Sequence edits to a nanobody against a bacterial cytotoxin

The target is a cytotoxin from bacteria, and the chain shown may be one domain of it.

Target sequence: MASKDRIRRKLRVPEEVVALIRGCHPQLKRKIKAGLRHILTEPESGKSLKDELEGIKSYRISRFRIIYRISSKQIIDVVAVGPRKTIYEETYRIIKKESNP
Starting nanobody sequence: QVQLAETGGGLVQPGGARTLSCAASESLDNLLYVGWYRQAPGKPRELVAEIMPLDITDYGDSLKGRFTISRDNAANTVNLQMNNLAPEDTALYYCNAEPSYTSDGPPYWGQGTQVTVSS

All structures and binding outcomes reported here are computed by models; none has been measured. Residues are numbered sequentially along each chain as shown.

Trial 1. The edit is M52V, made in the starting design, which serves as the first template (the best design so far). Met52 lies in CDR2, the binder's second variable loop, and packs against Lys10, Leu11 and Leu40 of the target. The M52V variant's affinity for the target is estimated to be far lower than that of the template, which is retained. The model finds no dependable placement for the variant, so contacts for Val52 cannot be read. A likely reason is size: valine is shorter than methionine and may not cover the same three residues.

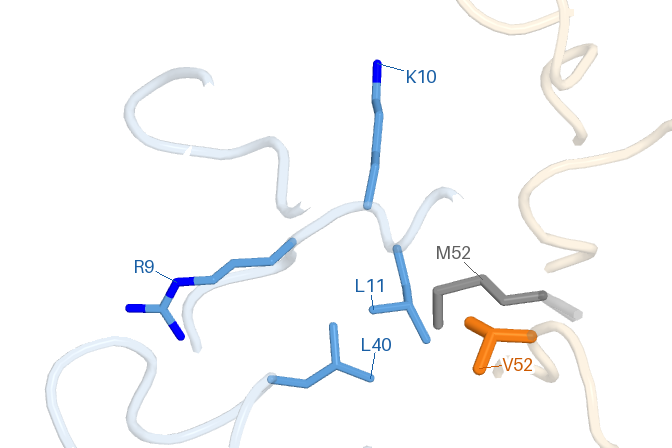
Close-up of M52V with the target's Arg9, Lys10, Leu11 and Leu40; the old side chain is gray, the new one orange and the target's residues blue. Only one of the repeated predictions is pictured each time, with dashes for its possible hydrogen bonds; the text counts only contacts that most of the models share.

Trial 2. The edit is L54S, also in CDR2. In the template, the Leu54 side chain packs against Val18 and Ile21 on a target helix, while its backbone hydrogen-bonds to the target's Lys33. The L54S variant of the binder is predicted to lose affinity heavily, and the template is unchanged. No reliable bound arrangement is produced. Serine is small and polar, so it probably cannot replace the greasy contact that leucine makes with Val18 and Ile21.

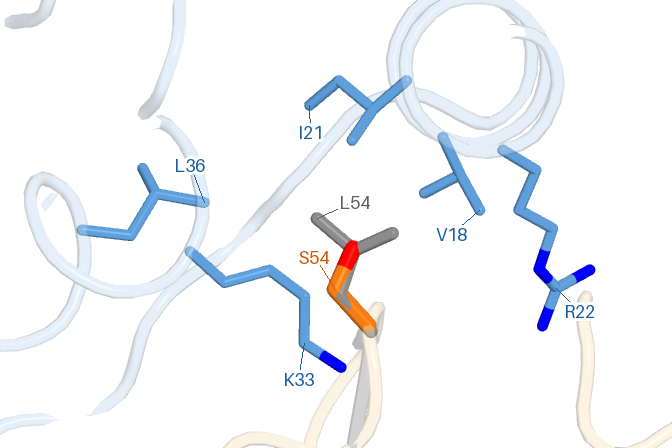
Close-up of L54S, with the variant laid onto the earlier design's pose, beside the target's Val18, Ile21, Arg22, Lys33 and Leu36.

Trial 3. The edit is P53Y. Pro53 sits between the two CDR2 positions already described and packs against the target's Val13. The binder is altered by P53Y, and its grip on the target is predicted to be greatly loosened; the template stays as it was. The variant's position on the target is left unresolved. Tyrosine is much larger than proline, and its bulk may not fit beside Val13.

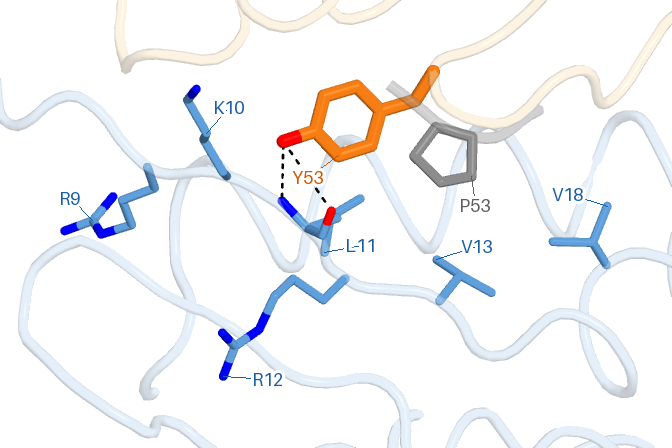
Close-up of P53Y with the target's Arg9, Lys10, Leu11, Arg12, Val13 and Val18.

Trial 4. The edit is P53A, at the same CDR2 position, where proline packs against the target's Val13. The P53A variant's affinity for the target is estimated to be higher than that of the template, and the variant becomes the new template. Ala53 still packs against Val13, so the listed contact does not explain the gain. Alanine's small size may simply suit this spot.

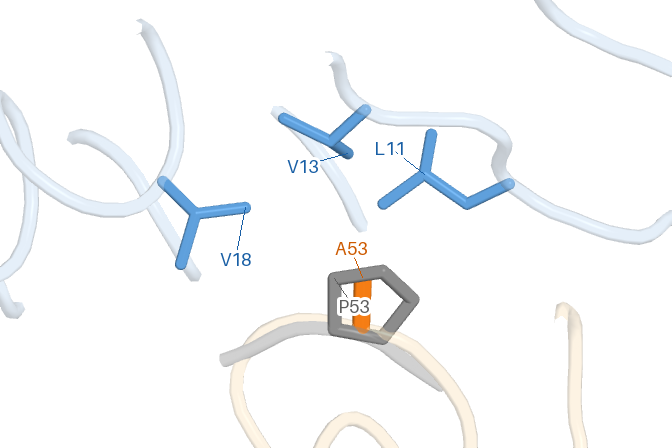
Close-up of P53A with the target's Leu11, Val13 and Val18.

Trial 5. The edits are Y59F + T102V. Tyr59, at the end of CDR2, hydrogen-bonds through its backbone to the target's Arg8. Thr102, in CDR3, only grazes Arg12. The Y59F + T102V variant of the binder is predicted to lose affinity heavily, and the template with Ala53 is kept. The model does not settle on a bound arrangement, so neither new side chain can be assigned a contact. The two edits are also not separated, and the cause remains open.

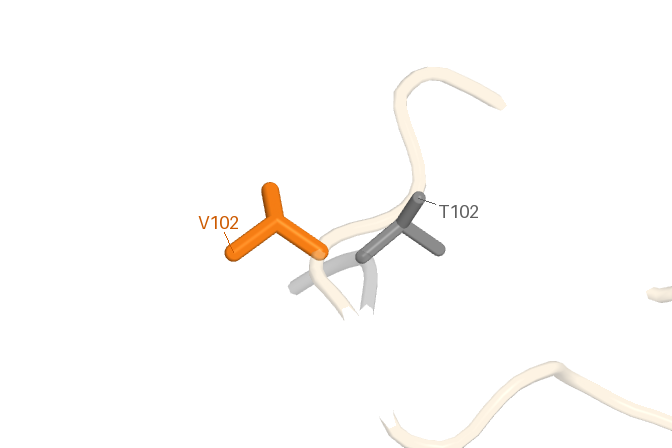
Close-up of T102V, with the variant laid onto the earlier design's pose; no target residue is close enough to be drawn.

Trial 6. The edit is L54S again, this time in the template that carries Ala53. Leu54 makes the same contacts as before: its side chain with the target's Val18 and Ile21, its backbone with Lys33. The binder is altered by L54S, and its grip on the target is predicted to be greatly loosened, so the template does not change. Again the variant has no trustworthy placement. The likely reason is also the same: a small polar side chain is a poor substitute for leucine against Val18 and Ile21.

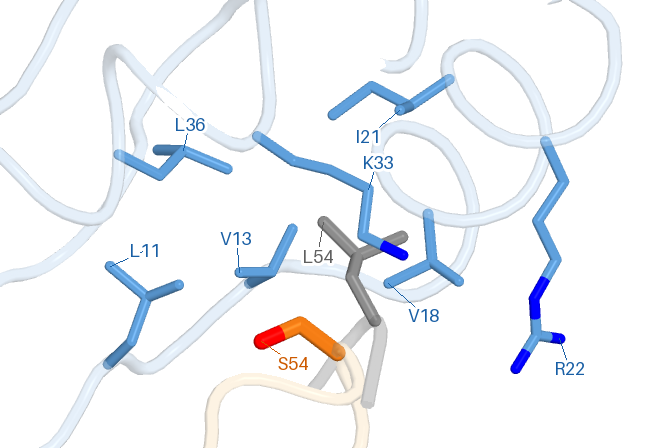
Close-up of L54S, with the variant laid onto the earlier design's pose, beside the target's Leu11, Val13, Val18, Ile21, Arg22, Lys33 and Leu36.

Trial 7. The edits are L54R + D58G. Leu54 packs against the target's Val18 and Ile21 and hydrogen-bonds through its backbone to Lys33. Asp58, further along CDR2, forms salt bridges with the target's Arg6 and Arg8. The L54R + D58G variant's affinity for the target is estimated to be far lower than that of the template, which is retained. No usable pose emerges. The pair removes both a greasy side chain and a negative charge, and either loss could contribute; this trial cannot divide the effect between them.

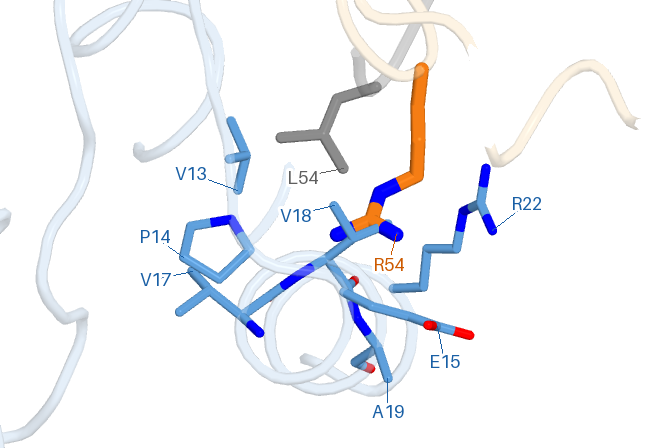
Close-up of L54R, with the variant laid onto the earlier design's pose, beside the target's Val13, Pro14, Glu15, Val17, Val18, Ala19 and Arg22.

Trial 8. The edits are N30S + D58R. Asn30, in CDR1, has no lasting contact with the target, whereas Asp58 forms salt bridges with the target's Arg6 and Arg8. The N30S + D58R variant of the binder is predicted to lose affinity heavily, and the template is unchanged. The variant's placement is too uncertain to yield contacts. Arginine at position 58 would put a positive charge where the target is already positive, so repulsion is a plausible cause, although N30S is not ruled out.

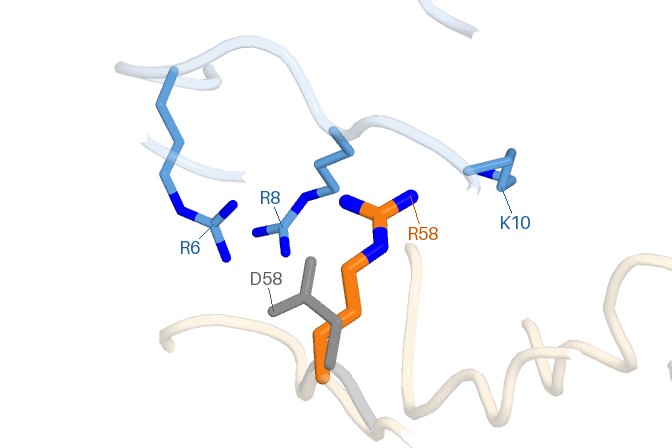
Close-up of D58R, with the variant laid onto the earlier design's pose, beside the target's Arg6, Arg8 and Lys10.

Trial 9. The edit is D29S. Asp29 lies in CDR1 and makes only slight contact with the target's Arg22. The binder is altered by D29S, and its grip on the target is predicted to be tightened; the variant becomes the template. Ser29 makes no lasting contact with the target. The contacts therefore do not explain the gain, which is unexpected given that an acid near an arginine is normally favorable.

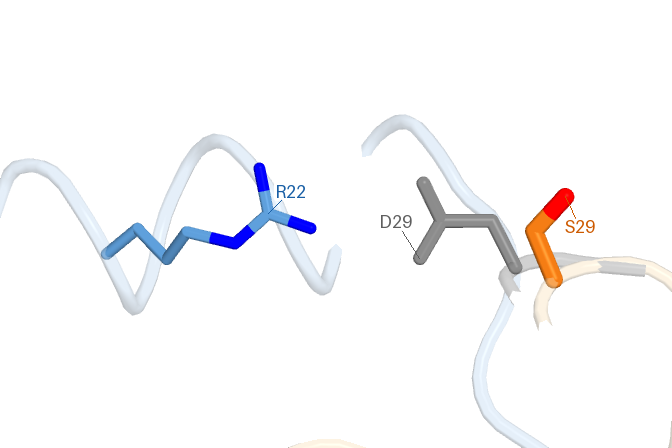
Close-up of D29S with the target's Arg22.

Trial 10. The edits are S100K + P106K, both in CDR3. Ser100 only brushes the target's Arg12, and Pro106 has no lasting contact with the target. The S100K + P106K variant's affinity for the target is estimated to be higher than that of the template, and it becomes the new template. Lys100 now forms a salt bridge with the target's Glu15, its side chain hydrogen-bonds to the backbone of Val13, and it both packs against Arg12 and hydrogen-bonds to it through its own backbone. The neighboring Tyr101 also packs against Arg12. Lys106 still touches nothing lasting. The new contacts make Lys100 the likelier source of the gain, with its charge suited to Glu15, but the edits are not tested apart.

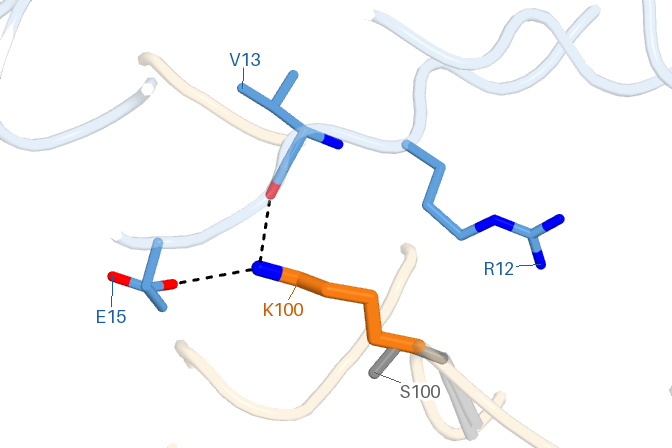
Close-up of S100K with the target's Arg12, Val13 and Glu15.

Trial 11. The edit is D58N. In the current template, Asp58 forms a salt bridge with the target's Arg8. The D58N variant of the binder is predicted to keep its affinity, and the template stays in place. Asn58 is uncharged and has no lasting contact with the target. The salt bridge thus appears dispensable in this design, perhaps because Asp61 of the binder also pairs with Arg8.

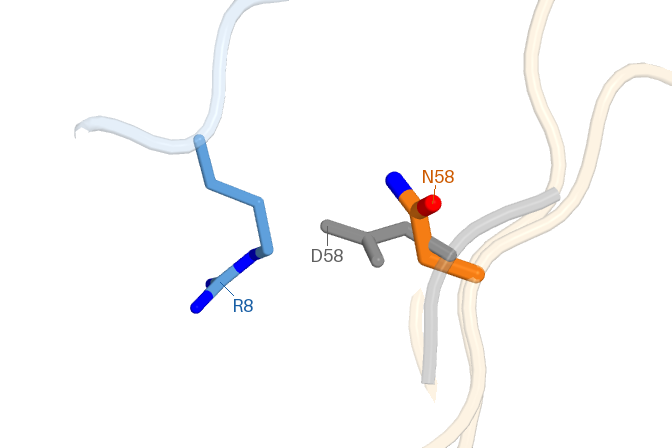
Close-up of D58N with the target's Arg8.

Trial 12. The edit is Y59H. Tyr59 hydrogen-bonds through its backbone to the target's Arg8. The binder is altered by Y59H, and its grip on the target is predicted to be kept about as it was; the template is not replaced. His59 makes only passing contact with Arg8. The original hydrogen bond therefore seems to contribute little that the rest of the interface cannot supply.

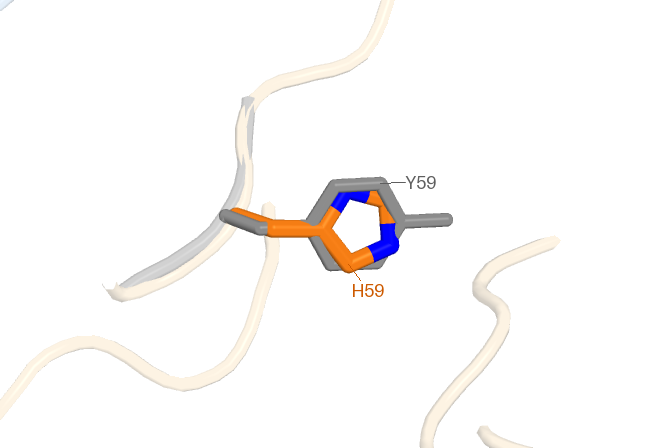
Close-up of Y59H; no target residue is close enough to be drawn.

Trial 13. The edits are D58N + P99L. Asp58 forms a salt bridge with the target's Arg8, and Pro99, in CDR3, has no lasting contact with the target. The D58N + P99L variant's affinity for the target is estimated to be close to that of the template, which is retained. Asn58 now only skims Arg8, and Leu99 remains without a lasting contact. Elsewhere, the binder's Tyr37 gains a hydrogen bond to Arg8 and its Glu50 gains a salt bridge with the same residue. These may offset the loss at position 58.

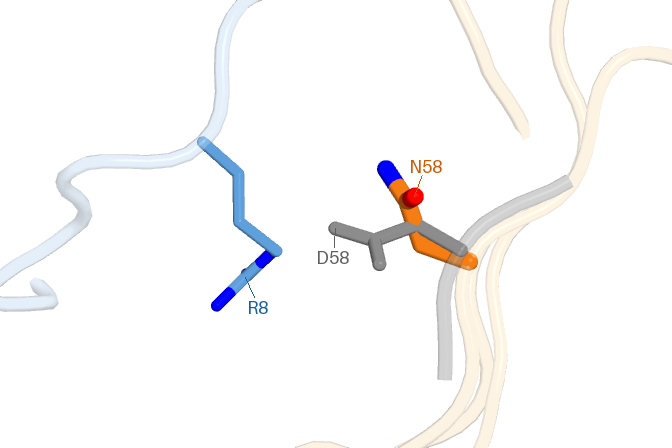
Close-up of D58N with the target's Arg8.

Trial 14. The edits are S29Y + Y101V. Ser29, in CDR1, lightly touches the target's Glu15, and Tyr101, in CDR3, packs against Arg12. The S29Y + Y101V variant of the binder is predicted to lose affinity, and the template is unchanged. Tyr29 only grazes Arg22, and Val101 has no lasting contact. Lys100 also loses its packing and backbone hydrogen bond with Arg12 and its hydrogen bond to the backbone of Val13. Losing the broad aromatic side chain at position 101 may be part of the cause, but S29Y cannot be excluded.

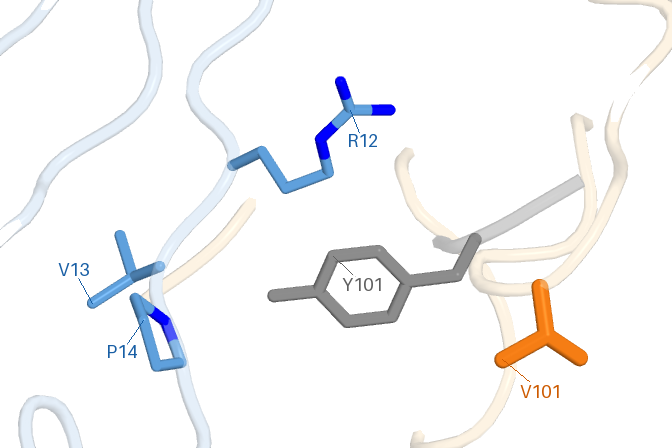
Close-up of Y101V with the target's Arg12, Val13 and Pro14.

Trial 15. The edits are L32R + Y59W. Leu32, in CDR1, packs against the target's Lys10 and Arg12, and Tyr59 hydrogen-bonds through its backbone to Arg8. The binder is altered by L32R + Y59W, and its grip on the target is predicted to be loosened; the template is kept. Arg32 still packs against Arg12 but sets a like charge beside it, while Trp59 keeps the backbone hydrogen bond. Tyr37 gains a hydrogen bond to Lys10 and Glu98 a salt bridge with Arg12, yet Ile56 loses its packing on Arg37, and Lys100 loses its packing and backbone hydrogen bond with Arg12. Repulsion between Arg32 and Arg12 is a plausible reason, though the edits are not separated.

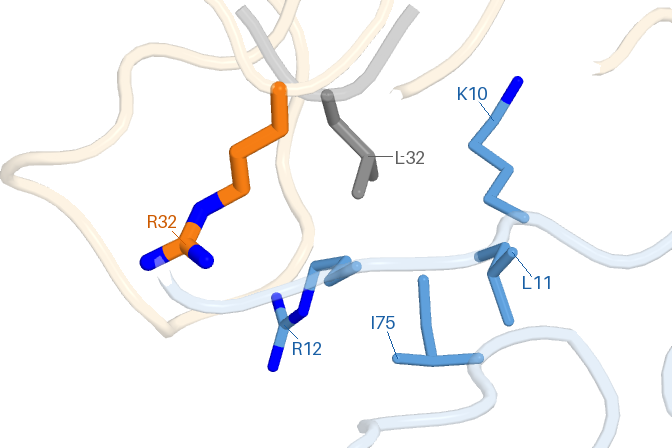
Close-up of L32R with the target's Lys10, Leu11, Arg12 and Ile75.

Trial 16. The edit is L54R, here without any partner. Leu54 packs against the target's Val18 and Ile21 and hydrogen-bonds through its backbone to Lys33. The L54R variant's affinity for the target is estimated to be far lower than that of the template, which is retained. The model gives no convincing placement. Arginine is long but charged, so it probably cannot replace leucine's greasy contact with Val18 and Ile21.

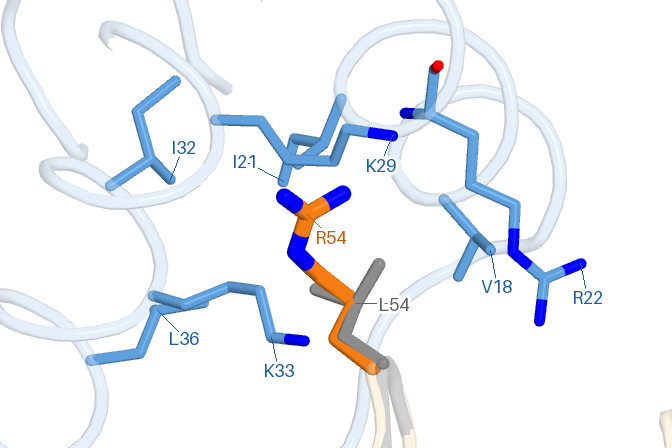
Close-up of L54R, with the variant laid onto the earlier design's pose, beside the target's Val18, Ile21, Arg22, Lys29, Ile32, Lys33 and Leu36.

The best design overall is the template set in Trial 10, which carries P53A + D29S + S100K + P106K. Its affinity is predicted to be far higher than that of the starting design.

Final nanobody sequence: QVQLAETGGGLVQPGGARTLSCAASESLSNLLYVGWYRQAPGKPRELVAEIMALDITDYGDSLKGRFTISRDNAANTVNLQMNNLAPEDTALYYCNAEPKYTSDGKPYWGQGTQVTVSS

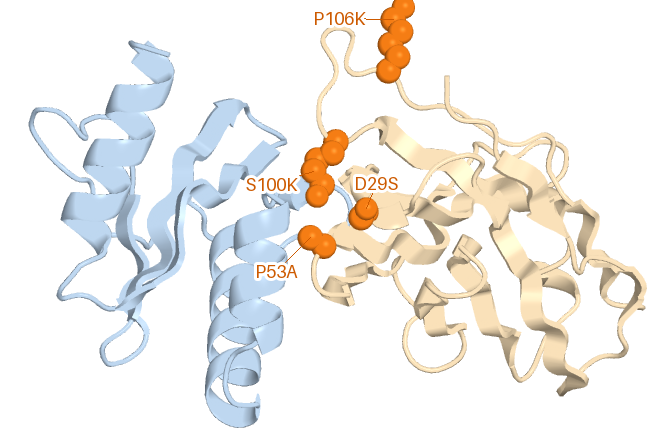
The whole final complex, with the target in pale blue, the binder in pale orange and the side chains that differ from the start as orange spheres.

What this target wants from a binder, according to the predictions, is a greasy CDR2 flanked by well-placed charge. Position 54 is the clearest case: leucine fits against Val18 and Ile21, and both serine and arginine are heavily penalized. Position 52 favors methionine over the shorter valine across Lys10, Leu11 and Leu40. Position 53, beside Val13, favors a small residue: alanine improves on proline, while tyrosine fails.

The target's surface here is rich in arginine and lysine, so acids on the binder are natural partners. Glu50 pairs with Lys10, and Asp58 and Asp61 pair with Arg8. Not every such pairing is essential, since asparagine at position 58 is tolerated; arginine there is best avoided, although it was tried only alongside another edit. Nor is an acid always better, as serine is preferred to aspartate at position 29. Position 59 accepts histidine, while its phenylalanine and tryptophan variants remain unclear because each came with a second edit.

In CDR3, a lysine at position 100 can reach Glu15, a rare negative charge in this site, and an aromatic residue at position 101 can lie against Arg12. Both preferences are provisional, because the supporting edits came in pairs. The same caution applies to keeping a greasy residue at position 32, near Lys10 and Arg12. Overall, the predictions favor preserving the greasy CDR2 contacts first, then placing positive charge only where it can meet Glu15.